Nanobody design against a Pirellulaceae ribosome-associated protein

The target was a ribosome-associated protein from Pirellulaceae, possibly a single domain of it.

Target sequence: MTDQNSDHDSPQPAASDAADRPMMRLDDALKRAGLVGTGGQAKIWIQDGQVTVNGQVETRRRKQLFLGDVVETMGQRVTLDETFFDC

Starting nanobody (VHH), numbered sequentially along the chain: QVQLQESGGGLVQAGGSLRLSCAASERTFSNYAFGWFRQGPGKEREFAAAITRSGIFTYYADSVKGRFTISRDNDKNTVYLQMNSLKPDDTAVYYCAATENYNIFEYPGAREYDYWGQGTQVTVSS

In silico complex, binder last:
Amino acid sequence: MTDQNSDHDSPQPAASDAADRPMMRLDDALKRAGLVGTGGQAKIWIQDGQVTVNGQVETRRRKQLFLGDVVETMGQRVTLDETFFDC
Amino acid sequence: QVQLQESGGGLVQAGGSLRLSCAASERTFSNYAFGWFRQGPGKEREFAAAITRSGIFTYYADSVKGRFTISRDNDKNTVYLQMNSLKPDDTAVYYCAATENYNIFEYPGAREYDYWGQGTQVTVSS
Repeated sequence: MTDQNSDHDSPQPAASDAADRPMMRLDDALKRAGLVGTGGQAKIWIQDGQVTVNGQVETRRRKQLFLGDVVETMGQRVTLDETFFDC
Repeated sequence: QVQLQESGGGLVQAGGSLRLSCAASERTFSNYAFGWFRQGPGKEREFAAAITRSGIFTYYADSVKGRFTISRDNDKNTVYLQMNSLKPDDTAVYYCAATENYNIFEYPGAREYDYWGQGTQVTVSS
């Protein structure tokens, strides 16, 4: 149906392959990680080929990311941990 | 698809400046990243400069860094290469190239570029 994993305070996420895995768009992940200041900056950097996801250039700002995905840009590397999905 | 036409080449003395232009024939100009390549006498074609789709990120070969500046004007569908402090070793045919492939920062090789101009000659005399 929809991604509705809104309760992120659980210390032990149980979902391994369920459709309710926490998800975040690439542009939102860049903002939350503090790698960009605005959504407009995120859009430009992504569409200019300056961002990789798991080692591969990603140009779609709405690319869905999940726990454990690795985002790199401008020489900085961030692994999406549970803090990205909990608030 | 896009067609590219370079202009602005010519003869200049060492220490001088030239500005190259690359006019694109296609209204979707803003979808492309661009590069300048050059081929000196008896040499392989080599990367000189690149600019991303937005124009915010630029890349330069070490041999031209600090002397050359790439820019783009999306309203005029034109890419520029400002070349300052020219040296005899800068003598080459300069080619404009375009791509929708955004991997140019990994290794700015010619294989990443799909469309090429005919080239413009730059000759730097001592």

All structures and effects on binding here were computed predictions, not measurements.

Predicted binding strength for the Y102->H candidate seemed level with the starting design, which stayed the template. The starting design had no reliable placement on the target, so the tyrosine at this CDR3 position had no contacts to compare. The histidine rested against target D48, but that brought no overall gain.

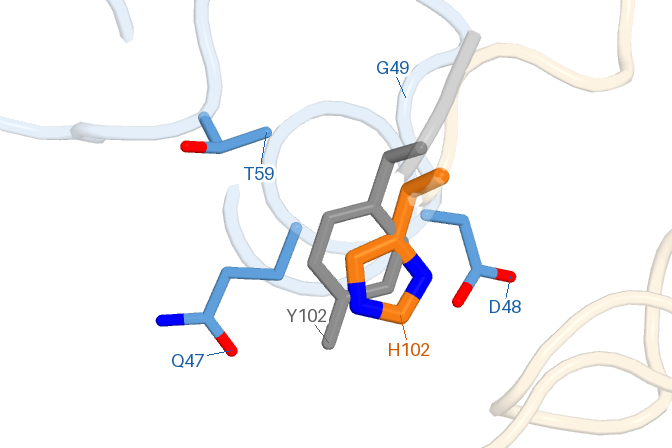
Y102->H near target Q47, D48, G49 and T59, with the old side chain in gray, the new one in orange and target residues in blue. Throughout, dashed lines are the polar contacts of just the one model drawn; the text counts only contacts that most of the models share.

The S54->T candidate was expected to bind more weakly than the template. The change added a methyl group beside a hydroxyl in CDR2. Neither design settled into a dependable pose, so contacts could not explain the decline.

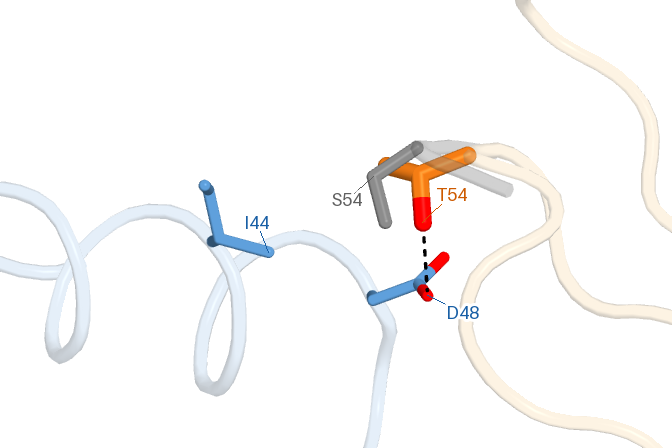
S54->T with target I44 and D48.

Y102->F appeared to help predicted binding, and this candidate became the template. The nanobody now had a discernible pose, with the phenylalanine lightly brushing target D48, G49, Q50, V57 and T59. Only the tyrosine hydroxyl had been removed, which suggested that a nonpolar ring suited this spot, perhaps because a polar group there gave up water without finding a partner.

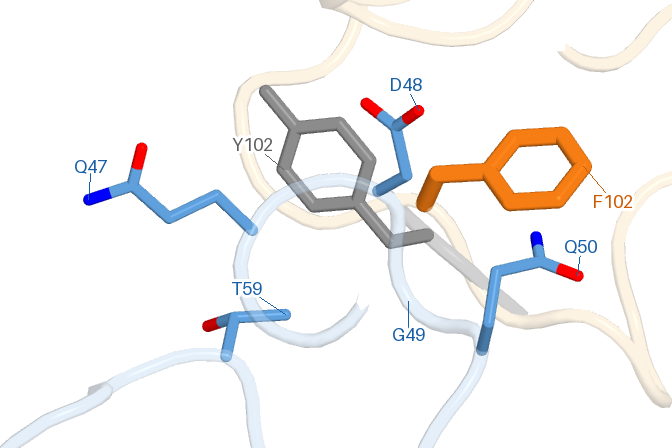
Y102->F among target Q47, D48, G49, Q50 and T59.

For S54->T + F57->I + Y59->M + N103->D, the computed call was that binding was sharply down. In the template's CDR2, S54 hydrogen-bonded to target D48, including through the backbone, F57 lay against target W45, D48, Q50 and M74, and Y59 hydrogen-bonded to target Q50. In CDR3, N103 rested on target V57. The candidate had no reliable pose. Losing a broad ring and a hydroxyl together plausibly undermined CDR2, though no single change could be blamed.

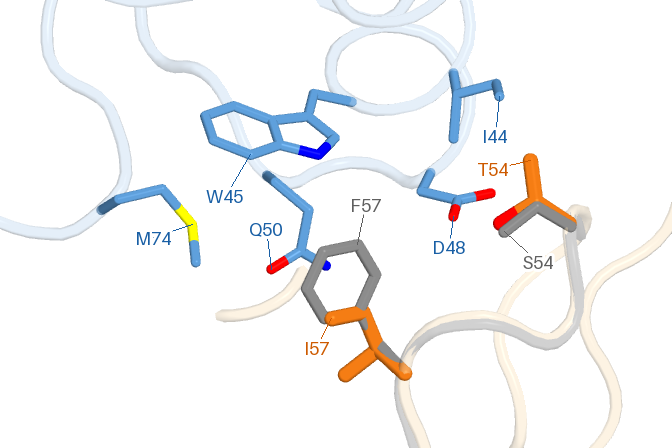
F57->I and S54->T laid onto the template's pose, with target I44, W45, D48, Q50 and M74.

N101->K + N103->D + F105->N + P108->Y was predicted to make the nanobody bind better, and all four CDR3 changes were carried into the template. Binder position 101 still grazed target T59, 103 still rested on target V57, and 108 remained without a steady contact. F105 had pressed against target T52 and V57, whereas the asparagine only skimmed target T52 and G55. These contacts did not account for the gain, but they suggested that a ring at 105 was dispensable. Aspartate at 103 was also evidently compatible with a good pose.

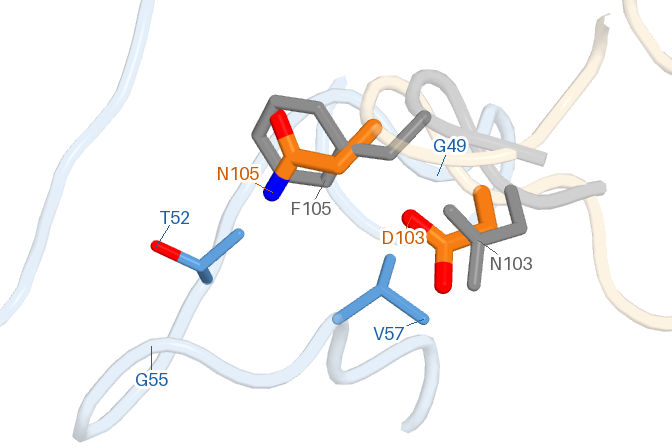
F105->N and N103->D beside target G49, T52, G55 and V57.

With R53->K + F102->P + N105->Y, modelled binding was greatly weakened relative to the template. In CDR2, the lysine kept the arginine's backbone hydrogen bond to target D48 but lost its contact with target Q47. Binder F102, by now seated on target D48 and G49, gave way to a proline that reached only D48. The tyrosine at 105 made firmer contact with target T52 than the asparagine had. Reduced coverage at 53 and 102, or a loop stiffened by proline, may have outweighed that.

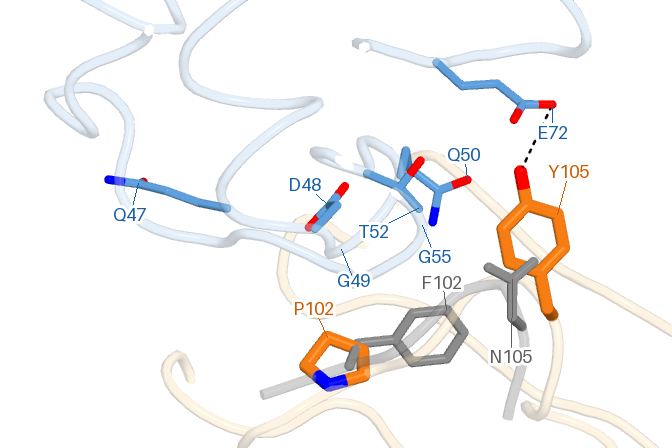
F102->P and N105->Y with target Q47, D48, G49, Q50, T52 and G55.

Predicted binding strength for F57->S + Y59->F + F102->M + I104->T seemed far lower than for the template, and no dependable pose remained. The changes removed the binder rings at 57 and 102 and the hydroxyl that Y59 offered target Q50. They also put a smaller, polar residue in place of binder I104, which had leaned on target Q50 and formed a backbone-to-backbone hydrogen bond with target G49. Both loops were disturbed, so the individual costs could not be separated.

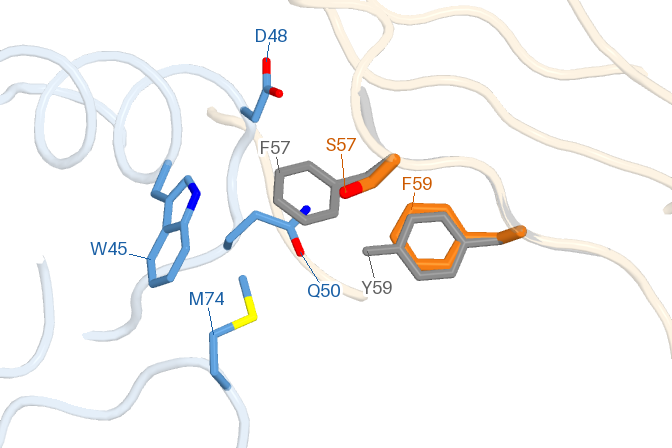
F57->S and Y59->F laid onto the template's pose, with target W45, D48, Q50 and M74.

The D103->L candidate was expected to show much weaker binding than the template. The binder's aspartate had rested on target V57, and leucine might look the more natural neighbour for a valine, yet the model no longer placed the nanobody reliably. Since both asparagine and aspartate had supported a pose, a small polar side chain here may have helped shape CDR3 or suited partial exposure to water.

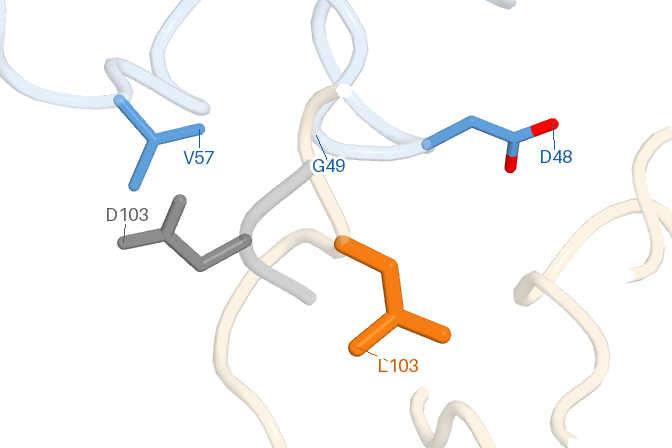
D103->L laid onto the template's pose, near target D48, G49 and V57.

I104->F looked binding-neutral in the prediction, and the template kept its isoleucine. The phenylalanine preserved the main-chain hydrogen bond with target G49 and the contact with Q50, and also reached target T52 and V57. There was evidently room for a larger hydrophobic group, but touching more of the target brought no benefit. The backbone pairing common to both residues may have mattered more.

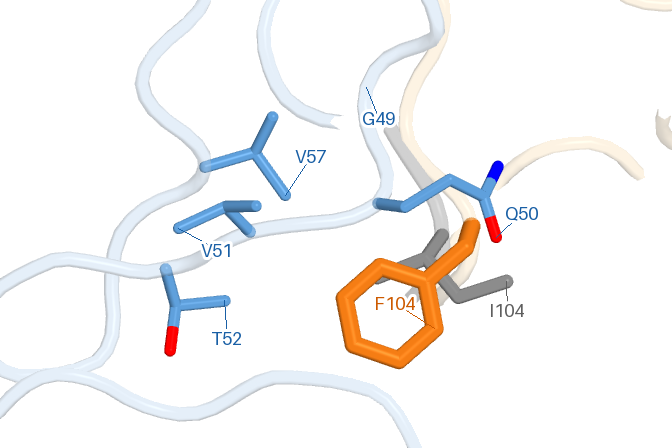
I104->F against target G49, Q50, V51, T52 and V57.

The computed call for I56->V + K101->N + D103->N + G109->L was that binding was flat, and none of these changes was kept. In CDR2, valine met target I44 as isoleucine had, preserving a hydrophobic pairing. Asparagine at binder 103 stayed on target V57, position 101 lost its faint touch on target T59, and 109 had no steady contact either way. Unless opposing effects cancelled, the charges at 101 and 103 were not essential.

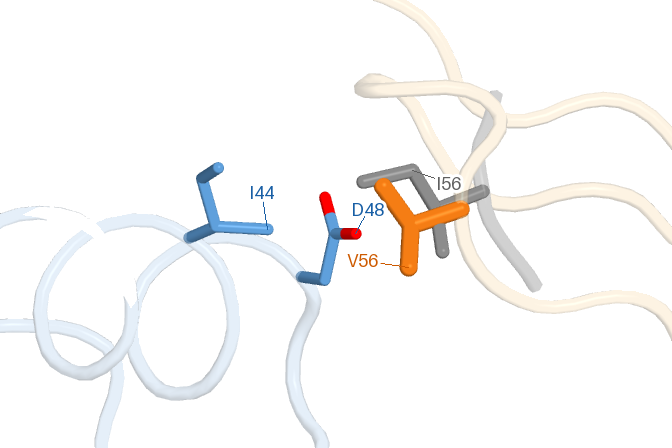
I56->V beside target I44 and D48.

F102->H was predicted to make the nanobody bind far worse. The phenylalanine had covered target D48 and G49, and with histidine the pose became unreliable. This agreed with the earlier candidates, in which histidine only matched tyrosine while phenylalanine surpassed it. A glycine leaves its backbone open to a flat ring, and this patch appeared to prefer a ring without polar atoms.

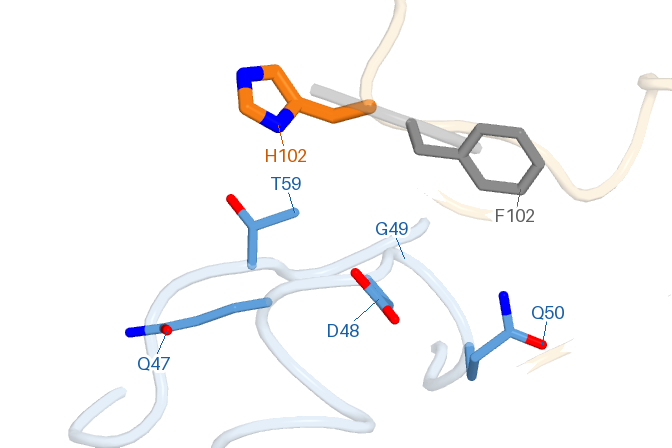
F102->H with target Q47, D48, G49, Q50 and T59.

For R53->E + F57->S + Y59->W + D103->N, modelled binding was severely weakened, with no trustworthy pose. Binder R53 had lain along target Q47 and made a backbone hydrogen bond to D48, so glutamate would have brought a negative charge near that acidic residue. Serine could not fill the space F57 occupied by target W45 and M74, and tryptophan lacked the Y59 hydroxyl that suited target Q50. Asparagine at 103 had been tolerated before, making the CDR2 changes the likelier causes.

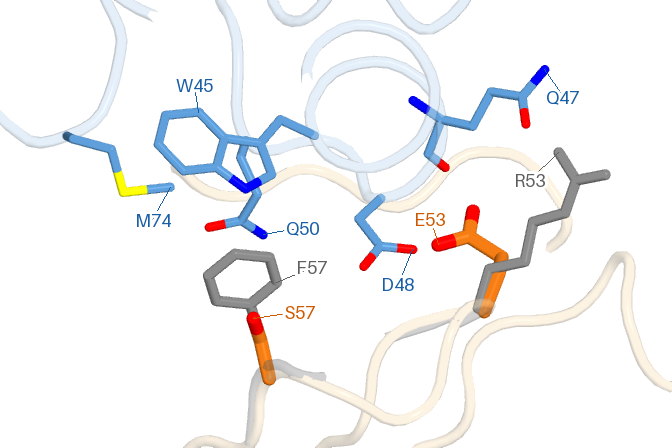
F57->S and R53->E laid onto the template's pose, with target W45, Q47, D48, Q50 and M74.

Predicted binding strength for the S54->N candidate seemed much lower than for the template. The binder's serine had hydrogen-bonded to target D48, through the backbone as well, and with asparagine the nanobody lost its defined placement. Asparagine can also donate hydrogen bonds, but it is longer. Together with the earlier decline for threonine, this suggested a tight site that needed serine's small size as well as its polarity.

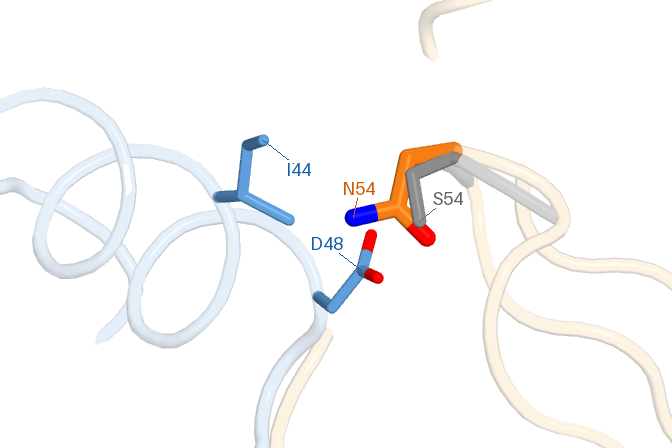
S54->N laid onto the template's pose, beside target I44 and D48.

The R53->W + K101->N + D103->F + I104->D candidate was expected to bind far more weakly than the template, and it had no reliable pose. Bulky rings replaced binder R53, which had met target Q47 and D48, and binder D103, which had met target V57. A charged residue replaced binder I104 beside target G49 and Q50. Any of these could have contributed, while asparagine at 101, near target T59, had already appeared in a neutral candidate.

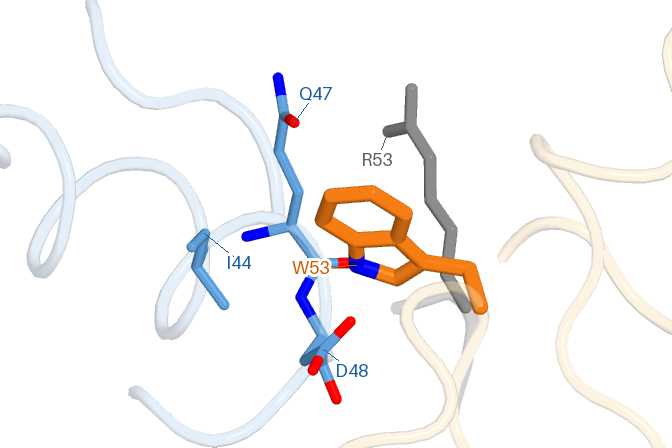
R53->W laid onto the template's pose, with target I44, Q47 and D48.

D103->V appeared to hurt predicted binding badly. Where the aspartate had rested on target V57, the valine made a backbone hydrogen bond to target Q50. Binder F102 gained contacts with target V57 and T59, while binder I104 lost both its backbone pairing with target G49 and its contact with Q50. CDR3 seemed to have shifted into a less favorable arrangement, consistent with a role for position 103 in holding its neighbours in place.

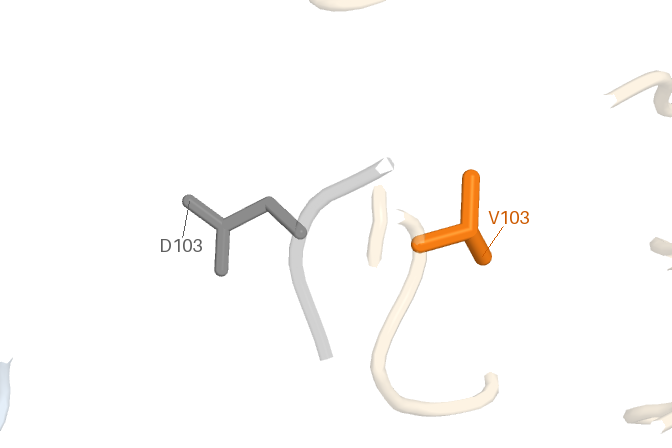
D103->V, with the old binder laid onto the new pose and no target residue close enough to draw.

For binder T52->F, the computed call was that binding was down. This CDR2 threonine had both touched and hydrogen-bonded to target D48. Phenylalanine kept the contact but had no hydroxyl to offer the carboxylate. The lost hydrogen bond was the likeliest cause, and the added bulk did not make up for it.

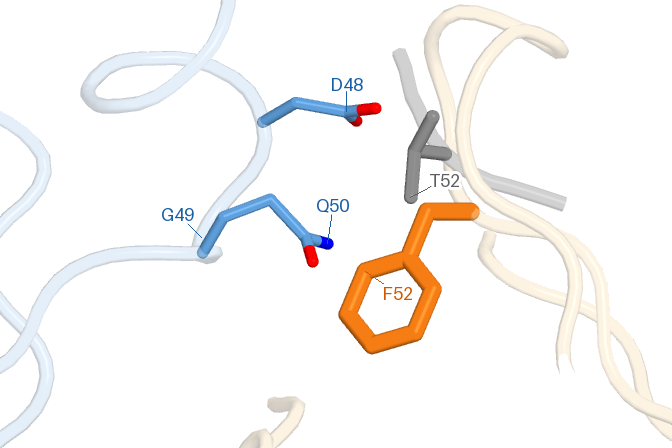
Binder T52->F near target D48, G49 and Q50.

D103->G was predicted to make the nanobody bind worse, though the drop was smaller than with leucine or valine. The aspartate's contact with target V57 shrank to glancing touches on target G49 and V57, and neighbouring binder F102 came off target D48. Glycine probably loosened the loop. Avoiding a hydrophobic side chain at 103 was therefore not enough, and a short polar one seemed to contribute something of its own.

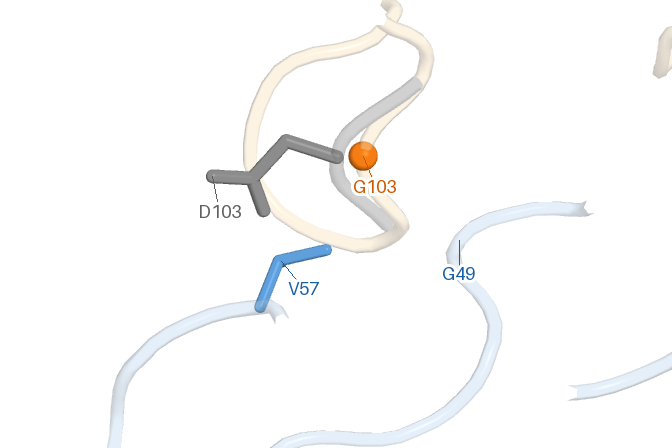
D103->G with target G49 and V57.

With Y59->L + K101->E + F102->E, modelled binding was heavily weakened and the pose became uncertain. Leucine could not reproduce the hydrogen bond from binder Y59 to target Q50. Glutamate at 101 reversed a charge that had only grazed target T59, and glutamate at 102 replaced the ring on target D48 and G49. Repulsion from D48 was a plausible contributor, although the changes were not tested separately.

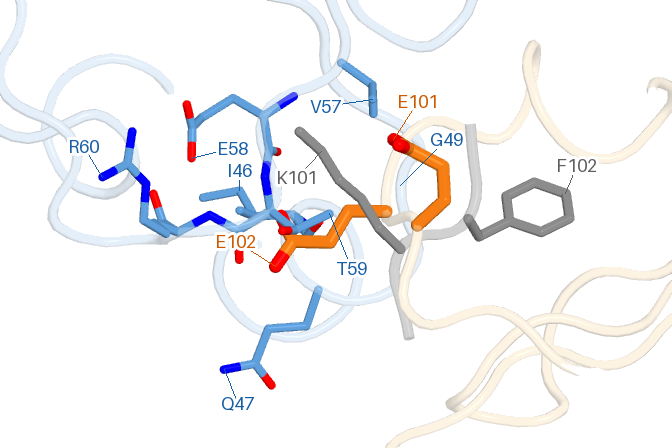
F102->E and K101->E laid onto the template's pose, with target Q47, G49, V57, E58, T59 and R60.

Predicted binding strength for N31->D + G109->L + E112->S seemed higher than for the template, and all three changes were kept. Binder position 31 lay in CDR1 and the other two in CDR3, and none had a steady target contact before or after. The contacts thus left the gain unexplained, though an indirect effect on loop shape or charge distribution was possible. G109->L had also been part of a neutral candidate, and no one change could be credited.

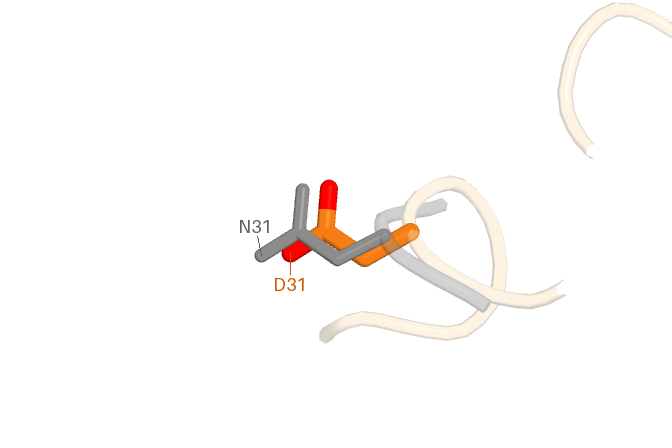
N31->D, with no target residue close enough to draw.

That candidate was the best overall, combining N31->D + N101->K + Y102->F + N103->D + F105->N + P108->Y + G109->L + E112->S. It was predicted to bind far better than the starting design, with moderate confidence in the modelled interface.

Final sequence: QVQLQESGGGLVQAGGSLRLSCAASERTFSDYAFGWFRQGPGKEREFAAAITRSGIFTYYADSVKGRFTISRDNDKNTVYLQMNSLKPDDTAVYYCAATEKFDINEYYLARSYDYWGQGTQVTVSS

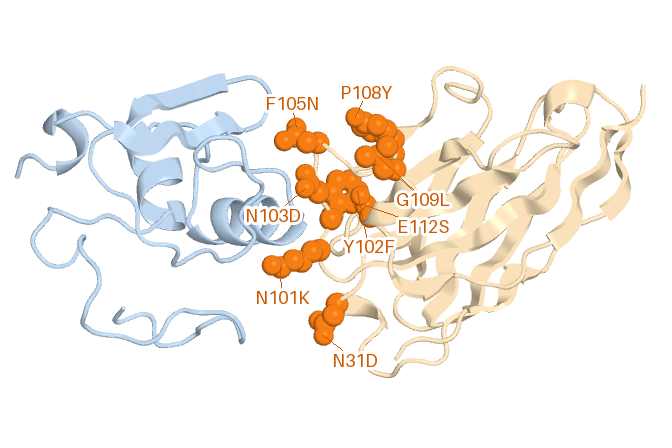
The whole final complex, with the target in pale blue, the binder in pale orange and the side chains that differ from the start as orange spheres.

The predictions favored a binder that gripped target D48 and its helical neighbours with CDR2 while laying CDR3 along the loop residues G49, Q50 and V57. In CDR2, they favored small hydroxyl side chains at binder T52 and S54 to hydrogen-bond with target D48, and isoleucine or valine at 56 against target I44. Binder R53 on target Q47, the F57 ring by target W45 and M74, and the Y59 hydroxyl on target Q50 also looked worth keeping, although they were only changed in groups.

In CDR3, the predictions favored a nonpolar ring at binder 102 over target D48 and G49, aspartate or asparagine at 103 beside target V57, and isoleucine or phenylalanine at 104 with its backbone paired to target G49. They disfavored a bulky nonpolar residue at binder 52, larger side chains at 54, polar rings at 102, and leucine, valine or glycine at 103. Acidic residues at binder 53 or 102, near target D48, also looked risky, on the weaker evidence of combined changes.